# Shaping a nanobody against a UPF0235 protein

Our target is the UPF0235 protein KDB31_10990 from Acidimicrobiales: MSEAVWAQQTDRGWVLRIRVQPSAGRSKVVGEHGGALKVRVAAPANEGKANAELVRFLAKTLGVSRGSVELVSGERSRDKAVAVQCDADAIQGLASDLRGR

Our starting binder is a nanobody of 120 residues: DVQLVESGGGLVQPGGSLRLSCAASGDTSGIFSTGWYRQAPGKQRELVATIFLRDRTKYADSVKGRFTISRDNAKNTVYLQMNSLRPEDTAVYYCNALSLKGDRISGEYWGQGTLVTVSS

Here is the predicted structure of the unmutated complex.
Amino acid sequence: MSEAVWAQQTDRGWVLRIRVQPSAGRSKVVGEHGGALKVRVAAPANEGKANAELVRFLAKTLGVSRGSVELVSGERSRDKAVAVQCDADAIQGLASDLRGR
Amino acid sequence: DVQLVESGGGLVQPGGSLRLSCAASGDTSGIFSTGWYRQAPGKQRELVATIFLRDRTKYADSVKGRFTISRDNAKNTVYLQMNSLRPEDTAVYYCNALSLKGDRISGEYWGQGTLVTVSS
Repeated sequence: MSEAVWAQQTDRGWVLRIRVQPSAGRSKVVGEHGGALKVRVAAPANEGKANAELVRFLAKTLGVSRGSVELVSGERSRDKAVAVQCDADAIQGLASDLRGR
Repeated sequence: DVQLVESGGGLVQPGGSLRLSCAASGDTSGIFSTGWYRQAPGKQRELVATIFLRDRTKYADSVKGRFTISRDNAKNTVYLQMNSLRPEDTAVYYCNALSLKGDRISGEYWGQGTLVTVSS
């Protein structure tokens, strides 16, 4: 099973490399792009709501509390780093879902 | 390279207080998060508290309301104020820092630890 190139493990959990795509539809993981996890975010572009929705969506997707997710880089960029306190199983589950597509 | 030095540990009675310090030196510009872990004898090391760049903080449930993490950027120092200490807080406390370059982890650093003993 290959490791996800978009996730780096630390003693505190994981730091994810995220490429954000604004969307009028539902938030969803779209796939991988350039070593990042590509995520559509259901929020207006160019507002702080996109960052808040990304955090909410990742917490829900990985099965952790909102407090376990922190945007740590790229606040005004589509290319972001997000720190997540979660088990490796959550990361592997998401990676497996992407491979099933 | 980053060096972390903890201080402030010691022996304290239940209900007492201690303040731990974690002083960072070296190339600290990429640090985005500093945290405290603790390890009691025979137990796995556990995360206690974390502080991020914009002073957003997170705590383990077992210490919420009793411990406070804070930062003094002028001194490159992170503090853990521990109030209402209990015997189960006895552990070696370690400081840990994470750094980024761009969107990737560039380093993870640990201090040597400081012992906190809570005992009658």

We number each chain sequentially, without an antibody scheme. The structures and binding outcomes here are all predictions, with no affinity measurements behind them.

Let's begin with the site. A target loop carrying Thr10, Asp11 and Arg12 meets the nanobody's framework and its CDR1 and CDR3 loops. CDR3 also lies against target strands bearing Gln8, Val15 and Arg17, while CDR2 follows the target from Gly67, past the strand residues Glu70 and Val72, to Glu75. Each variant is made from, and compared with, the best design so far, which we call the working design.

## CDR2 and the contacts around the target's Arg12 loop

Given F52R, the model expects diminished binding. In CDR2, Phe52 rests against the target's Glu70 and Val72; with arginine there, the binder has no reliable placement. A positive charge near a glutamate sounds attractive, but the nonpolar contact may matter more.

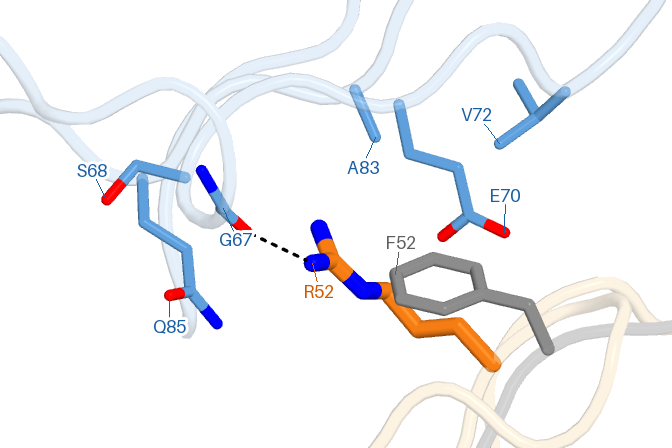
F52R near target Glu70, Val72 and Ala83, with the old side chain gray, the new one orange and target residues blue. Dashes in these pictures mark polar contacts in a single prediction; a bond that most other predictions lack is treated as absent in the text.

The predicted outcome for L98Y, L100E and R104S, against the working design, is a loss. In CDR3, Leu98 touches the target's Thr10 and Arg12, Leu100 its Val72, and Arg104 its Gln8 and Arg17. The new pose is uncertain. Perhaps disturbing the leucines costs more than removing a positive charge near target Arg17 saves.

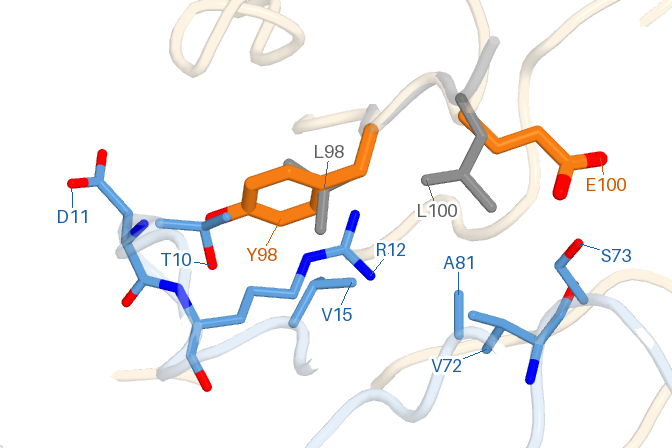
L98Y and L100E, overlaid on the earlier pose, near target Thr10, Arg12 and Val72.

Bearing T50Q, I105T and E108S, the binder is predicted to bind less strongly. Its Thr50 only grazes target Arg12, and its Glu108 meets target Thr10 and Asp11. Binder Ile105 nestles against target Gln8, Thr10 and Val15, where a smaller, more polar threonine could fit poorly. No dependable structure emerges to test that idea.

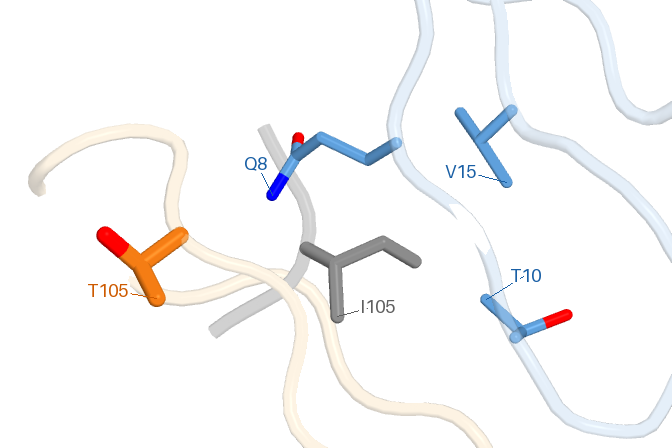
I105T, superimposed on the earlier pose, beside target Gln8, Thr10 and Val15.

By the model's reckoning, the variant with F32M and K58H is a weaker binder than the working design. Phe32 in CDR1 leans on target Val72, and Lys58 in CDR2 hydrogen-bonds to the backbone of target Gly67. Losing the ring or the lysine's reach might matter, but the new contacts are unresolved.

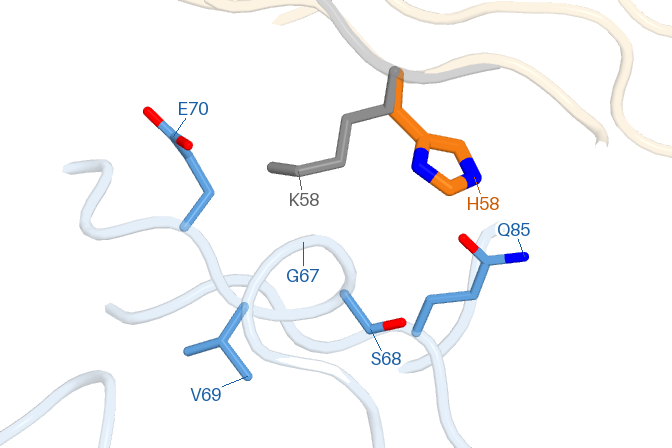
K58H, laid over the earlier pose, near target Gly67, Ser68 and Gln85.

Given T50Q and N96E, we expect poorer binding from the model, which cannot place this variant securely. Both binder positions adjoin target Arg12, which Asn96 holds through hydrogen bonds. Glutamate offers a complementary charge, yet longer side chains may crowd that arginine.

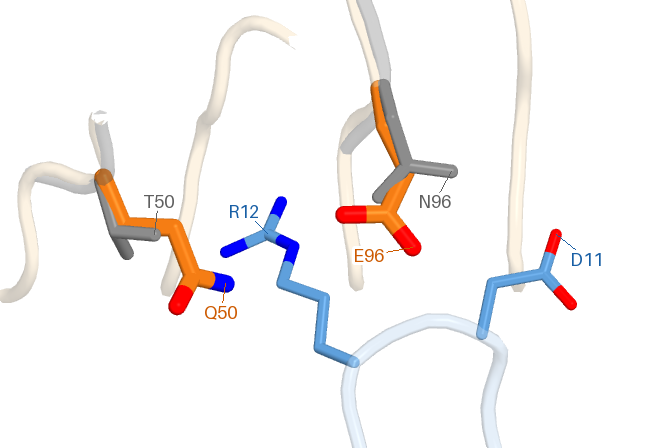
N96E and T50Q, overlaid on the earlier pose, beside target Asp11 and Arg12.

For S33D, F52K and I105N, the computed outcome is a loss. Binder Ser33 hydrogen-bonds to target Arg12, while binder Phe52 and Ile105 cover the target's strands. The pose becomes unclear, plausibly because hydrophobic side chains give way to charged or polar ones.

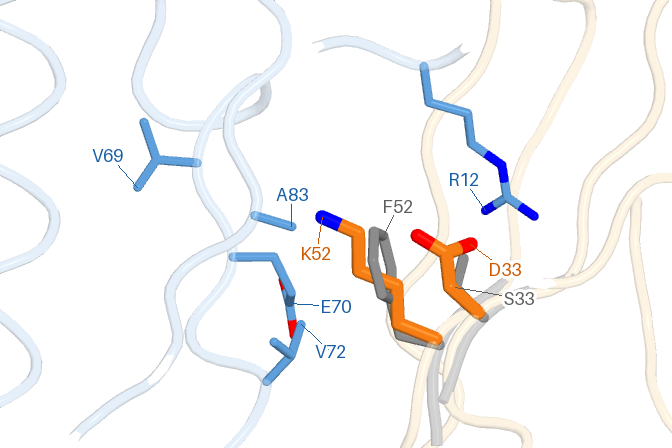
F52K and S33D, superimposed on the earlier pose, near target Arg12, Glu70 and Val72.

Bearing R56Q, K58R and N96Q, the binder is expected to hold the target less tightly. The swaps look mild, but glutamine cannot reproduce binder Arg56's salt bridge to target Glu70, and the others alter hydrogen-bond partners of target Gly67 and Arg12. With no trustworthy pose, the cause stays open. Our working design is still the starting sequence.

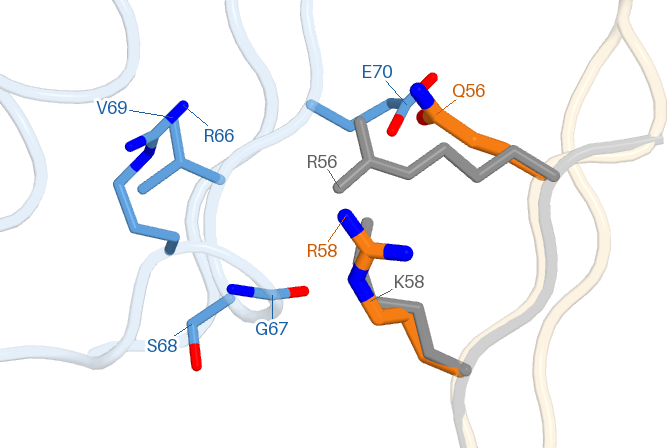
K58R and R56Q, laid over the earlier pose, near target Gly67 and Glu70.

## CDR3, CDR2 and the target's strands

By the model's reckoning, the D103F variant is a far stronger binder than the working design. In CDR3, Asp103 lies against target Arg17 alone. Phenylalanine keeps that contact and extends across the target's Ser73, Asp79, Lys80 and Ala81. Even charged residues offer carbon surfaces, and covering those with a ring probably explains the gain.

Elsewhere, binder Leu47 meets target Arg12 and binder Arg54 hydrogen-bonds to the backbone of target Leu71, while binder Arg104 eases off target Arg17. This swap comes alone, so it earns the credit, and we carry it forward.

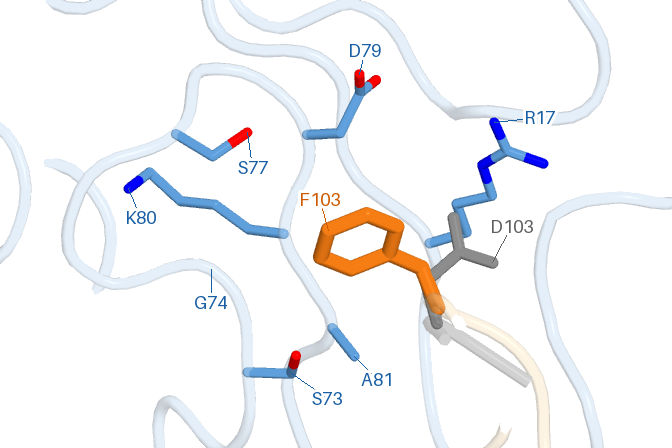
D103F among target Arg17, Ser73, Asp79, Lys80 and Ala81.

Given F32K, F52Y and F103R, the model expects greatly diminished binding. Binder Phe32 now covers target Val15 and Val72, and binder Phe52 and Phe103 hold their strand contacts. Each becomes charged or more polar, and no convincing complex forms. Burying such groups is costly, which may be the trouble.

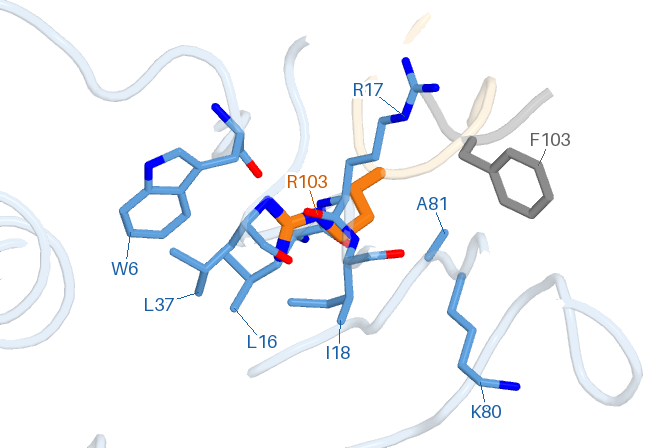
F103R, overlaid on the earlier pose, near target Arg17, Lys80 and Ala81.

The predicted outcome for K58N and G102N, compared with the working design, is a gain, and we keep both. Binder Lys58, by now hydrogen-bonded to target Gln85, becomes an asparagine that merely brushes it. Binder position 102 trades a glancing contact with target Ser73 for one with Arg17. Those contacts don't explain the gain. CDR2 may settle differently, since its Phe52 moves from target Glu70 to Arg12 and Ala83, and its Arg54 gains a backbone hydrogen bond to target Glu70.

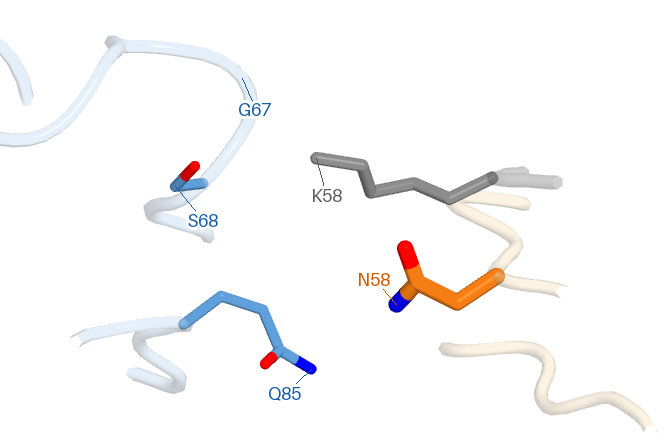
K58N near target Gly67, Ser68 and Gln85.

Bearing T34N, F52H and N102K, the binder is predicted to bind much less strongly. Its residue 34 skims target Arg12 before and after, and its Lys102 finds no lasting partner. Where binder Phe52 presses against target Arg12 and Ala83, the more polar histidine only grazes target Arg12 and Glu70. That thinner packing is a likely contributor.

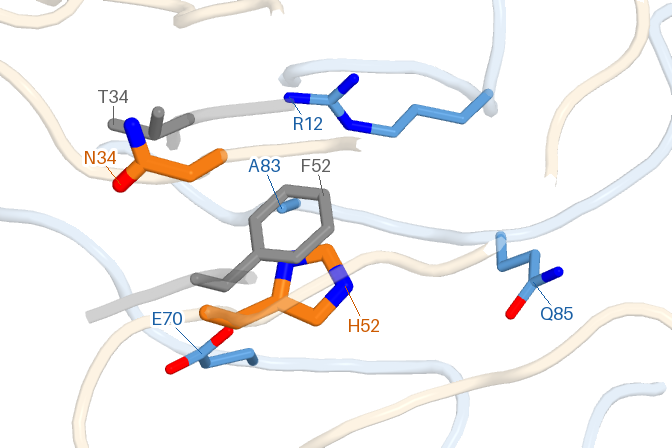
F52H and T34N near target Arg12, Glu70 and Ala83.

In the model's estimation, the variant with N58Y and R104S is weaker than the working design. Binder Tyr58 makes no stable contact. Binder Arg104 at this stage hydrogen-bonds to the backbone of target Val5 and lies along target Gln8 and Arg17. Serine loses that bond and most of the packing, suggesting that length is useful here.

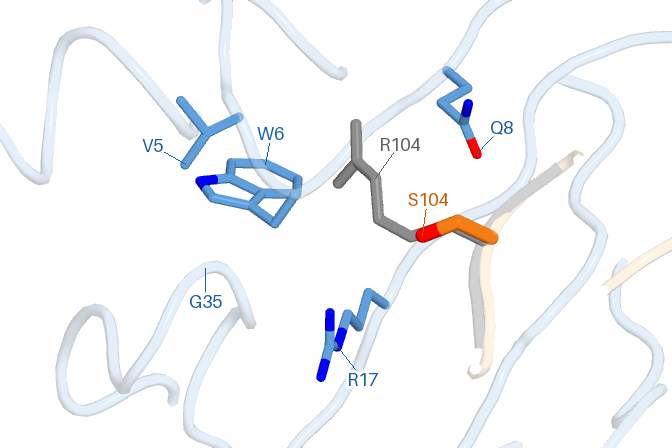
R104S beside target Val5, Gln8 and Arg17.

## Around the target's Val15 and Val72

Given F32Q and I105V, the model expects sharply reduced binding and settles on no clear arrangement. Binder Phe32 and Ile105 both touch target Val15, while reaching target Val72 and Gln8 respectively. Making one polar and shortening the other may uncover this hydrophobic patch, though we cannot separate their effects.

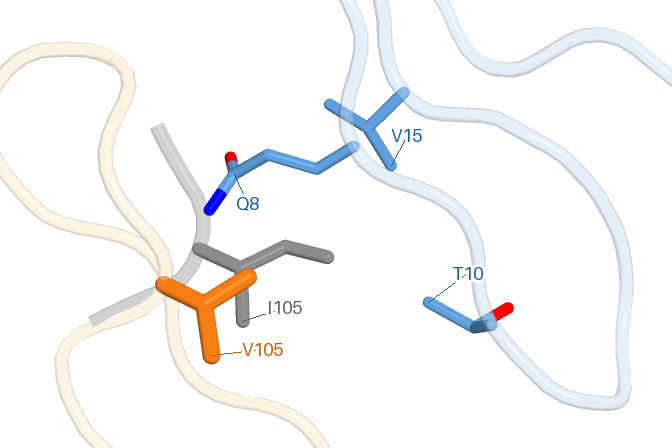
I105V, superimposed on the earlier pose, beside target Gln8, Thr10 and Val15.

For S33N, L53F and N102Y, the computed outcome is a large loss. Binder Asn33 actually engages target Arg12 more fully than serine does, while binder Tyr102 has no steady partner. In CDR2, Phe53 still touches target Val72 but lacks Leu53's backbone hydrogen bond to target Glu70. The framework's Tyr37 also loses its hydrogen bond to target Asp11. Added bulk may be pushing the interface out of alignment.

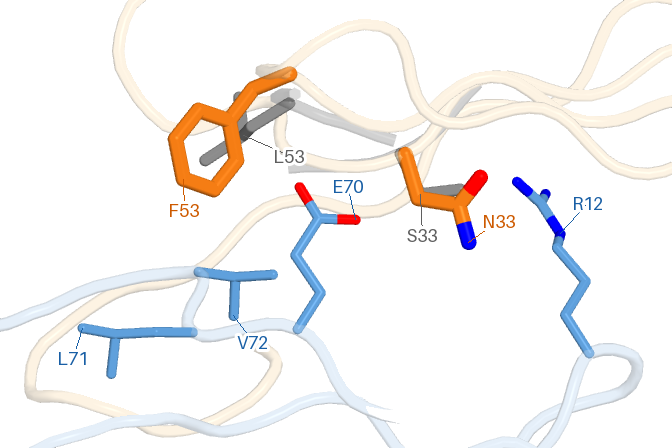
L53F and S33N near target Arg12, Glu70 and Val72.

Bearing L53I, R56G and F103G, the binder has weaker predicted binding. Its Ile53 preserves the leucine's contacts, but its Gly56 replaces the salt bridge to target Glu70 with a backbone hydrogen bond. Binder Gly103 scarcely reaches the target, giving up the ring's broad coverage. Either missing side chain could account for the decline.

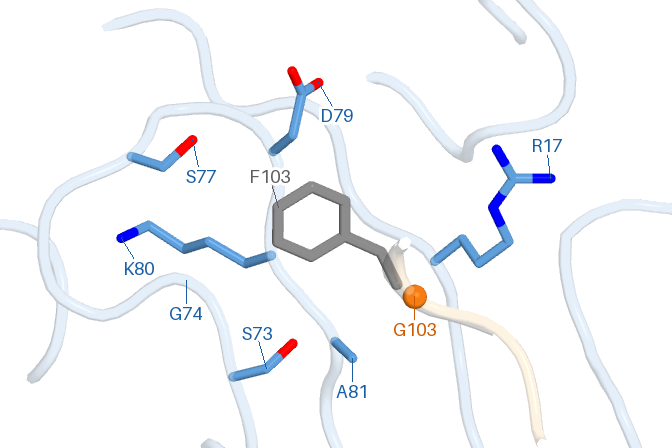
F103G among target Arg17, Ser73, Asp79 and Lys80.

## The target's Glu70, Arg12 and Gln8

By the model's reckoning, the variant with F52L, L53V and E108S is stronger than the working design, so all three swaps stay. Binder residue 52 shifts from target Arg12 and Ala83 to Glu70. Binder Val53 keeps target Val72 but drops the backbone bond to target Glu70, so that bond appears dispensable. Binder residue 108 has no persistent contact either way.

Hydrogen bonds appear from binder Ser33 and Tyr37 to target Arg12, and from binder Arg56 to the backbone of target Gly67, although binder Leu100 leaves target Val72. Smaller, still hydrophobic side chains may let their neighbours seat better, but no swap is tested alone.

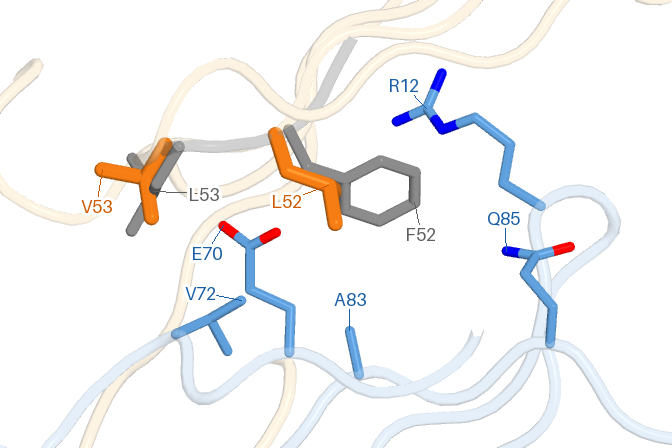
F52L and L53V near target Arg12, Glu70, Val72 and Ala83.

Given T50I and L100S, the model expects much weaker binding and leaves the pose in doubt. Binder Thr50 now sits against target Arg12, and binder Leu100 against target Ala81. Isoleucine may crowd the arginine, while serine probably surrenders a nonpolar contact.

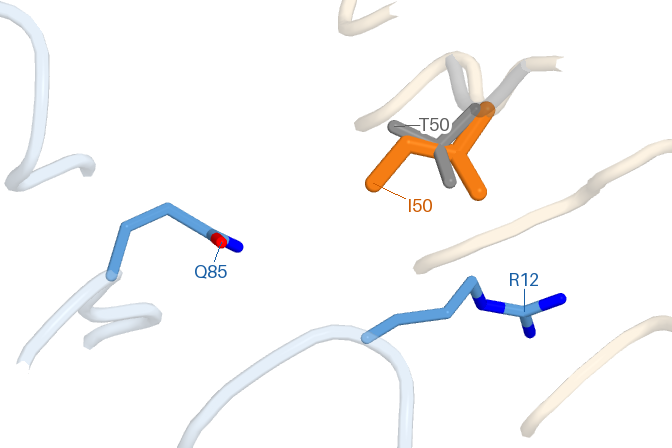
T50I, laid over the earlier pose, near target Arg12 and Gln85.

The predicted outcome for N102Q and I105S, against the working design, is a large loss. Binder residue 102 loses its faint touch on target Arg17. Binder Ser105 keeps the backbone hydrogen bond to target Gln8 but loses isoleucine's packing against target Gln8 and Val15. Meanwhile, target Asp11 exchanges binder Tyr37 for Ser108 as a partner. Every variant that replaces binder Ile105 fares worse, which suggests that its side chain matters, though other swaps always come along.

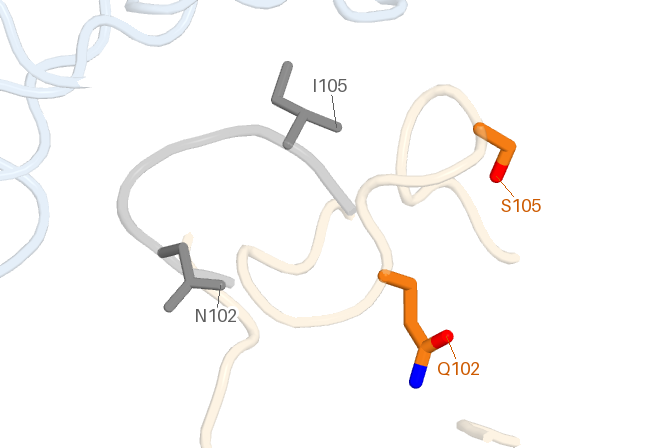
I105S and N102Q, with the old binder overlaid on the new pose and no target residue near enough to draw.

## The whole interface

The best design overall carries F52L, L53V, K58N, G102N, D103F and E108S. Its interface is confidently modelled, and its predicted binding is far stronger than that of the start.

Here is its sequence: DVQLVESGGGLVQPGGSLRLSCAASGDTSGIFSTGWYRQAPGKQRELVATILVRDRTNYADSVKGRFTISRDNAKNTVYLQMNSLRPEDTAVYYCNALSLKNFRISGSYWGQGTLVTVSS

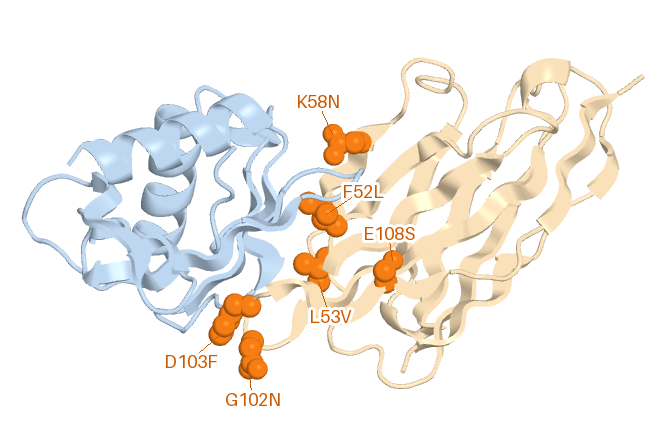
The final complex, with the target pale blue, the binder pale orange and side chains that differ from the start as orange spheres.

So what does this target want? The predictions favor hydrophobic cover for its strands. The clearest case is binder Phe103, spread over the target's Arg17, Ser73 and Asp79 to Ala81. Grouped swaps also support keeping binder Phe32 and Ile105 around target Val15, with leucine at binder position 100 and modest nonpolar side chains at 52 and 53.

Around the target's Asp11 and Arg12, the predictions favor retaining the binder's hydrogen-bonding Ser33, Tyr37 and Asn96, flanked by Leu47, Thr50 and Leu98. The favored design also keeps binder Arg54 and Arg56 paired with target Glu75 and Glu70, and binder Arg104 reaching the backbone of target Val5.

They argue against charged or polar replacements at the binder's hydrophobic positions, larger side chains beside target Arg12, and trimming binder residues 103 to 105. Above all, they caution against choosing a side chain by its neighbour's charge alone: beside target Arg17, phenylalanine is predicted to do far better than aspartate.